The binder covered a broad surface of an antirestriction protein from Enterobacterales: two exposed strand edges and the largely hydrophobic face between them. Two binder strands paired with those edges, while two helices lay across the face. None of these binders was made or assayed, so all structures and binding effects are predictions.

Target sequence: MFRGVCADYSGGVWAFYTLSNGGAFMAPEESDGPWSMFNTLNGNGAEMSAEAAGIAVCLMAYSHHACRAECDAMTEHYYRLCDYALNHPECNAIMHIID

Starting binder: QLPPGTRQDPSGYNVTTSARGSEYEAVRALARQLADSLVADIKSPKLRARERARAVEEMARDLRLMLAAVNLRSHN

Computed backbone of the complex, before any changes:
Amino acid sequence: MFRGVCADYSGGVWAFYTLSNGGAFMAPEESDGPWSMFNTLNGNGAEMSAEAAGIAVCLMAYSHHACRAECDAMTEHYYRLCDYALNHPECNAIMHIID
Amino acid sequence: QLPPGTRQDPSGYNVTTSARGSEYEAVRALARQLADSLVADIKSPKLRARERARAVEEMARDLRLMLAAVNLRSHN
């Protein structure tokens, strides 16, 4: 899916990842350089790797679903992925996007 | 030895690539993984399958909503 930003991201490959702590996320697999991410819901932008961008999007989705459905299992998935994100080299960018 | 498609991250996590494909295919794969967690305590196989299918669609919907809420751009 292409979104209407400056960059020409389209038709790229995405990968589904699982973590040894039971977490999971998806991210673009292509790594042509840093990705530019802008969260239209909070107005925050950051530059990051494809993996970090995927982590950020999934954290947003997990928290949204957990809140909307009041779902403990989804809250647990949020925490598993968040633990990975907090130990990620790009933690500051990820946390800024999802703030 | 690590399973194929697995790397150990510097933070100590093992990260496994489980599927590759379009954004749609990755959304579906992730939604299935999450849905299994949501229905894990349902004992009836018929009810579990029905609730799993529902959970897959709901999680896929929320993933697509968040993907639509962000703008992503590759530099290069």

Mutations always refer to the binder. Each candidate was compared with the reference, meaning the best design up to that point.

## Candidate 1: S18T and E23S

Predicted binding after S18T and E23S was greatly reduced. T18 kept its backbone pairing with target F16 but stopped packing against it, and the short S23 lost the glutamate's contact with target W14. The binder shifted, and its A26 and V27 came off target M26. That disturbance may explain the drop, though neither mutation was isolated.

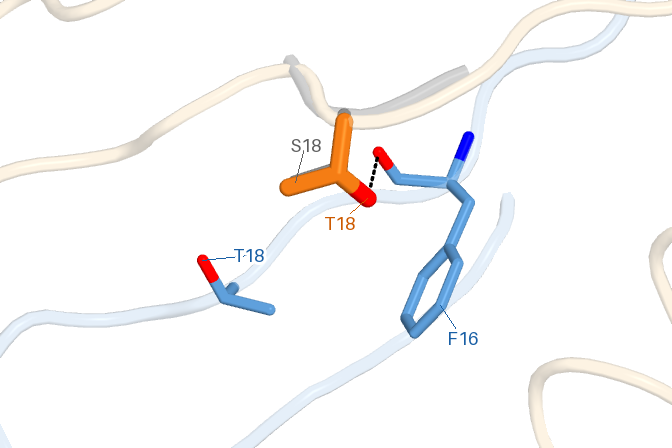
S18T is shown with the old side chain in gray, the new one in orange, and target F16 and T18 in blue. The close-ups each come from a single predicted structure, whose polar contacts are dashed; a bond that most other predictions lack is treated as absent in the text.

## Candidate 2: M66R

The M66R change seemed to hurt modelled binding. Like methionine, arginine lay against target L41, M60, A61 and H64, and it added a hydrogen bond to H64. Burying a charge in this mostly nonpolar patch probably cost more than that bond returned.

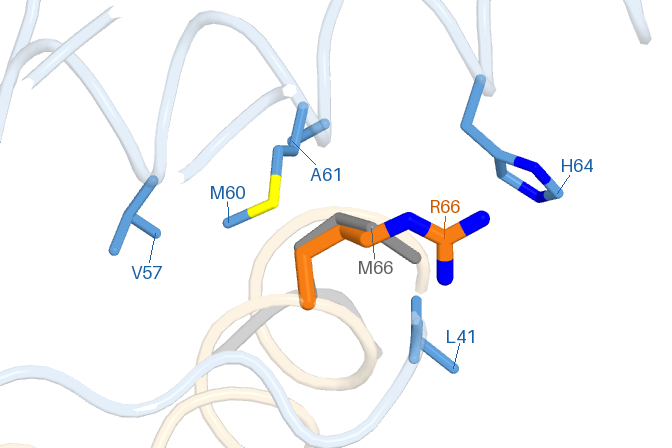
M66R is shown among target L41, V57, M60, A61 and H64.

## Candidate 3: E23K and H75V

E23K with H75V was predicted to be neutral for binding. K23 still touched target W14 and formed a salt bridge with target D8. V75 kept its backbone bond to target P34 and reached the neighboring W35 and S36. The extra contacts brought no evident benefit.

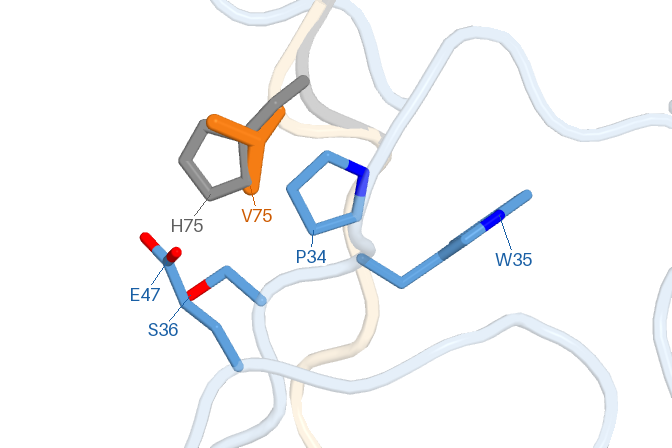
H75V is shown beside target P34, W35, S36 and E47.

## Candidate 4: L67H and V70M

Computed binding fell after L67H and V70M. H67 stayed against target W14 and V57 while trading R3 for M26. The longer M70 added target N39 and I97 and took over binder N71's backbone bond to target F38. A polar ring in a hydrophobic spot, or a displaced strand, could have been responsible.

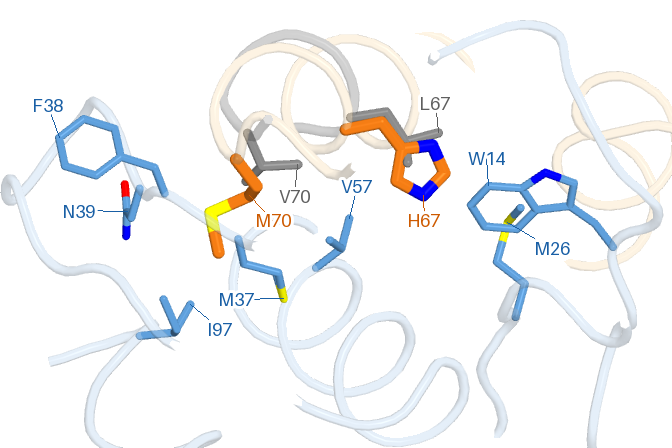
V70M and L67H are shown with target W14, M26, M37, F38 and V57.

## Candidate 5: A19E and L72D

Together, A19E and L72D appeared to hurt predicted binding. E19 retained only its backbone bond to target F16. L72 had nestled among target W14, W35 and M37, whereas aspartate touched just W35. Both mutations exchanged nonpolar packing for charge, so either could have contributed.

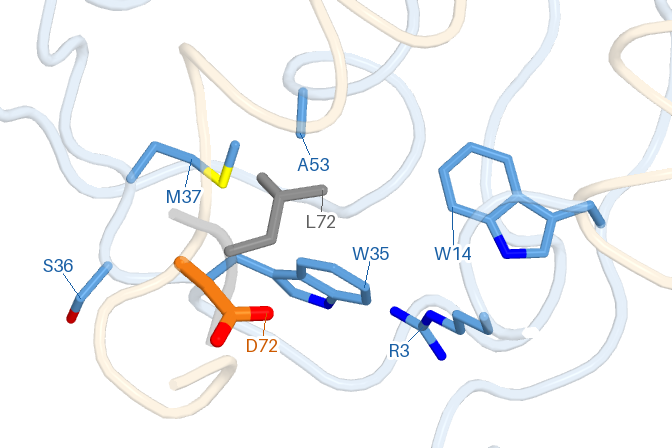
L72D is shown with target W14, W35, M37 and A53.

## Candidate 6: S74D

S74D was neutral for computed binding. Aspartate preserved the contact with target W35 and added a hydrogen bond to target S31. Such bonds often gain little because they replace bonds to water.

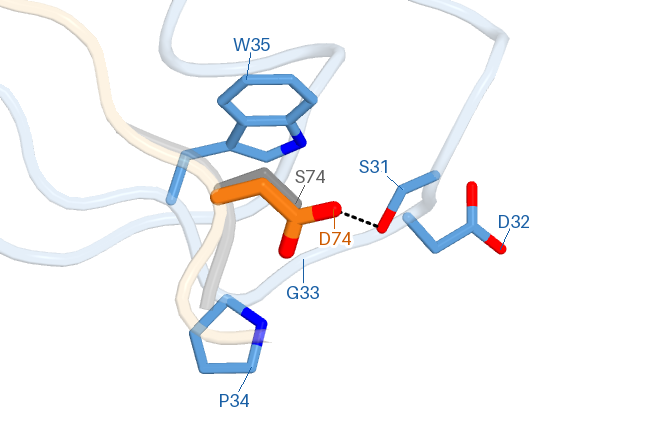
S74D is shown near target S31, D32, P34 and W35.

## Candidate 7: A68R

Modelled binding after A68R was essentially unchanged. Alanine had only grazed target R3, and arginine found no lasting partner, suggesting that this helix position contributed little to the interface.

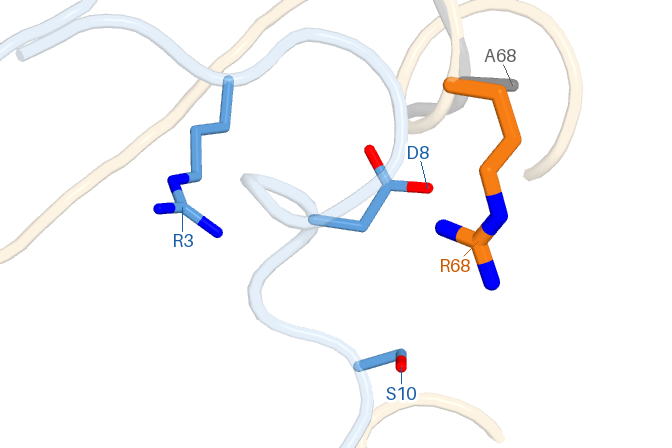
A68R is shown with target R3, D8 and S10.

## Candidate 8: T17R and H75V

T17R with H75V seemed to do nothing for predicted binding. R17 kept the contact with target Y17, reached target A15 and formed a salt bridge with target E29, already the partner of binder R20. V75 again spread beyond target P34 onto W35 and S36, with no net gain for the pair.

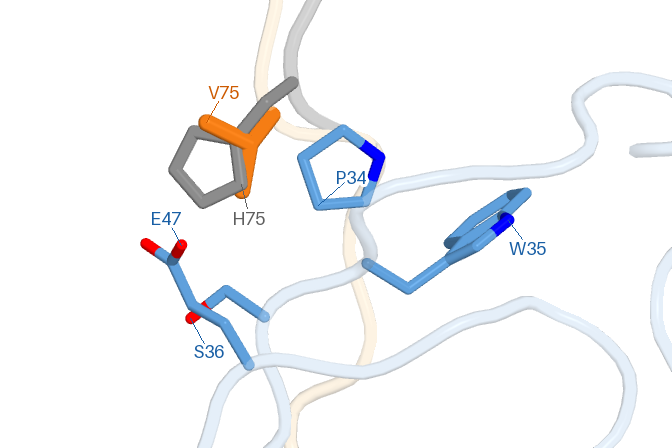
H75V is shown alongside target P34, W35, S36 and E47.

## Candidate 9: T16S and S74P

T16S with S74P came out neutral for modelled binding. S16 maintained the backbone pairing with target T18, and P74 rested on target W35 as serine had. Neither contact apparently required the original side chain.

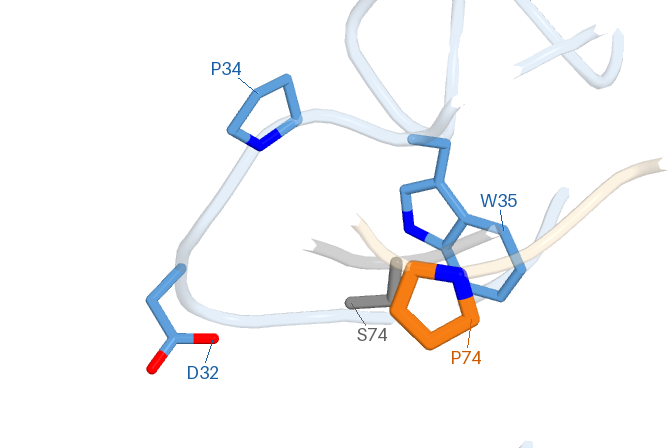
S74P is shown next to target D32, P34 and W35.

## Candidate 10: G21T and L72I

Binding after G21T and L72I was predicted to weaken. T21 preserved the backbone bond to target W14, but I72 lost leucine's contact with that ring while keeping target W35 and M37. Isoleucine branches closer to the backbone, so shape may have mattered, although replacing the flexible glycine could also have introduced strain.

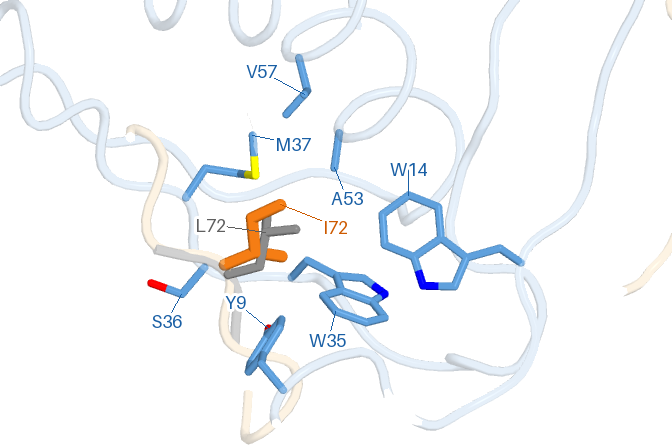
L72I is shown among target W14, W35, M37, A53 and V57.

## Candidate 11: Q33Y

The Q33Y change seemed to help computed binding. Glutamine had touched only target F16. Tyrosine kept that contact, added target T18, A24 and H77, and hydrogen bonded to the backbone of target G22. Its ring probably filled space between the target's sheet and helix while satisfying its hydroxyl. This candidate became the reference.

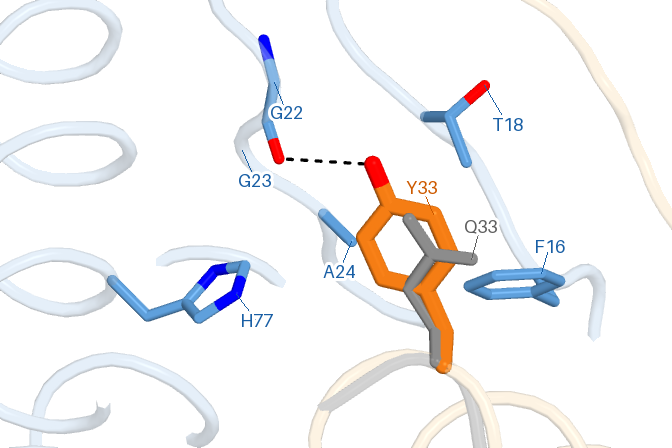
Q33Y is shown with target F16, T18, G22, A24 and H77.

## Candidate 12: D62A

D62A was neutral for predicted binding. Alanine still touched target H65 but gave up the hydrogen bond to it, the contact with target H64 and the salt bridge to target R68. Those interactions may have only just repaid the cost of stripping water from aspartate.

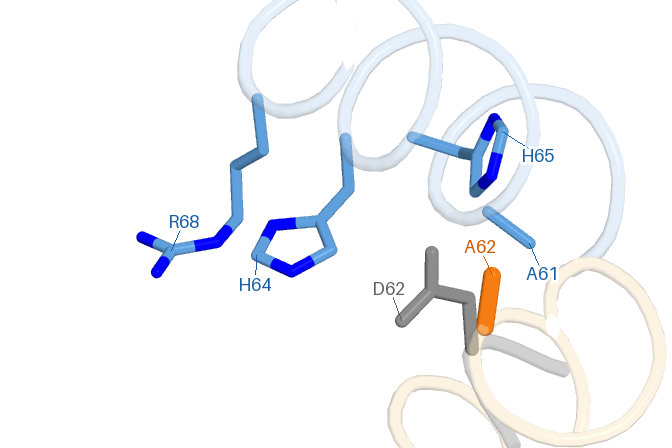
D62A is shown beside target A61, H64, H65 and R68.

## Candidate 13: N14Y and V70D

Computed binding after N14Y and V70D stayed about the same. Y14 kept its backbone bonds to target S20 and added packing there. D70 lost valine's contacts with target M37, V57 and M60. The contacts did not readily explain why that loss was tolerated.

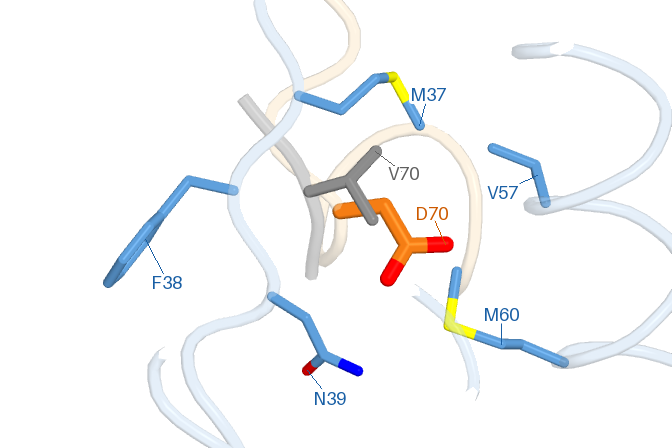
V70D is shown with target M37, F38, V57 and M60.

## Candidate 14: S18V and M59I

S18V with M59I appeared to help modelled binding. V18 retained both pairing and packing with target F16 and added target T18. I59 stayed against target H65 and M74 but lost A61. Valine suits strands and lacks the hydroxyl of serine or threonine, which may have favored it beside F16, but the credit could not be divided. Both mutations joined Q33Y in the reference.

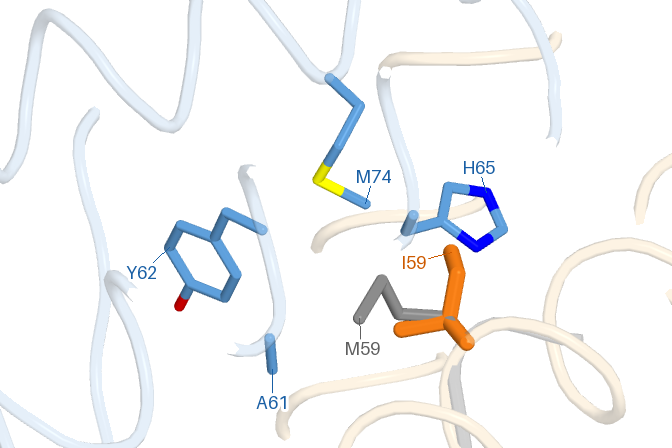
M59I is shown among target A61, Y62, H65 and M74.

## Candidate 15: E58D and A69L

E58D with A69L was computed to be neutral for binding. Position 58 only brushed target H65 before, and H65 and R68 after. L69 reproduced alanine's backbone bonds to target T40 and its contact with target L41, while binder M66 lost touch with L41. The extra bulk apparently offered little.

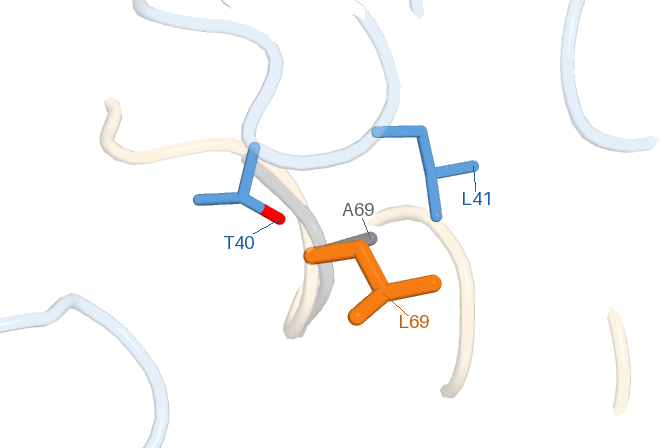
A69L is shown beside target T40 and L41.

## Candidate 16: D9G and S11G

Predicted binding improved after D9G and S11G. D9 had hydrogen bonded to target Y84 but sat near the negative charge of target E51, and S11 had rested on target N87. The glycines made little contact, while binder P10 settled onto target Y84, H88 and P89. Less repulsion and a freer backbone were both plausible causes. Both mutations entered the reference.

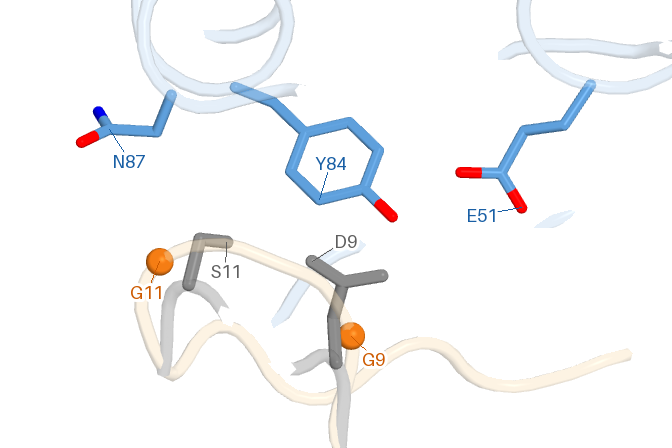
D9G and S11G are shown with target E51, Y84 and N87.

## Candidate 17: D62P and L72H

D62P with L72H seemed to hurt computed binding. P62 exchanged target H64, H65 and R68 for A61. Since alanine had been tolerated there, helix distortion was a likelier problem than the missing salt bridge. H72 lost leucine's packing against target W14, W35 and M37, and binder H75 lost its backbone bond to target P34. Either mutation could have done the damage.

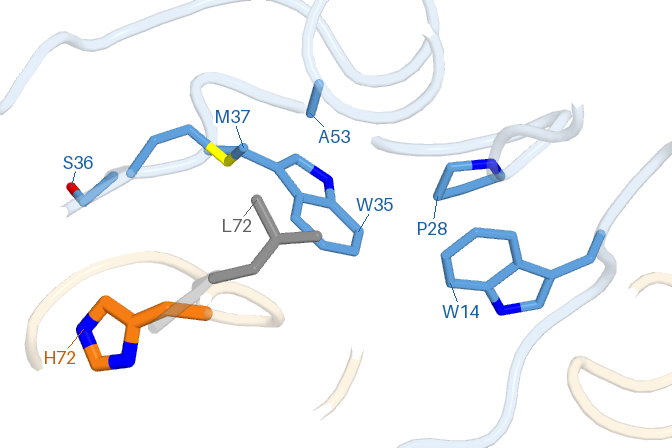
L72H is shown with target W14, W35, S36 and M37.

## Candidate 18: T16N and S22I

T16N with S22I was neutral for predicted binding. N16 kept the backbone pairing with target T18, as serine had earlier. Loop position 22 only skimmed target G12 with either side chain, apparently leaving isoleucine little to bury against.

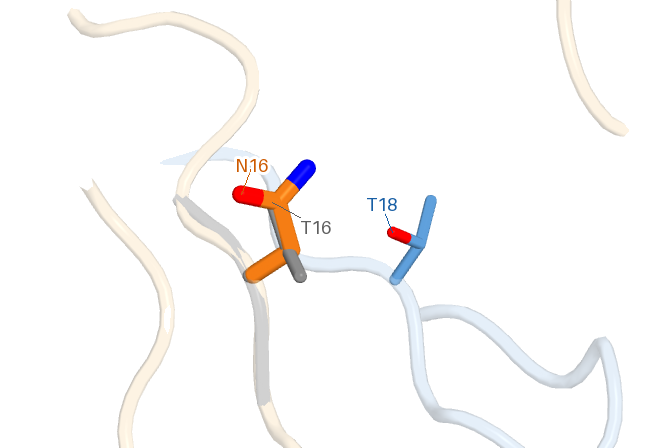
T16N is shown opposite target T18.

## What the predictions favored

The best design carried D9G, S11G, S18V, Q33Y and M59I. It was predicted to bind far better than the start, with a confidently modelled interface.

Final binder: QLPPGTRQGPGGYNVTTVARGSEYEAVRALARYLADSLVADIKSPKLRARERARAVEEIARDLRLMLAAVNLRSHN

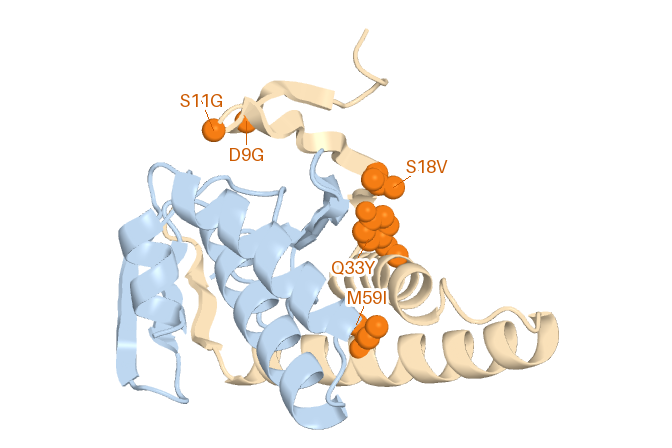
The final complex is shown with the target in pale blue, the binder in pale orange and the mutated side chains as orange spheres.

The predictions favored a binder that paired with both target edges, W14 to S20 and P34 to T40, and packed the face between them. Binder L30, L34, M66, L67 and L72 supplied much of that packing. Tyrosine at binder position 33 gave the only gain traced to one mutation. Valine at 18 with isoleucine at 59, and glycines flanking P10, were favored as pairs.

Binder positions 16, 22, 68, 74 and 75 were permissive, and extra peripheral salt bridges brought no clear predicted benefit. The clearest thing to avoid was arginine in place of the nonpolar M66. Paired mutations also argued against histidine at 67, proline at 62, and loosening the binder's hold on target W14, F16 and M26. Every candidate that replaced binder L72 fared worse, always alongside a second mutation, so leucine remained the best-supported choice against target W14, W35 and M37.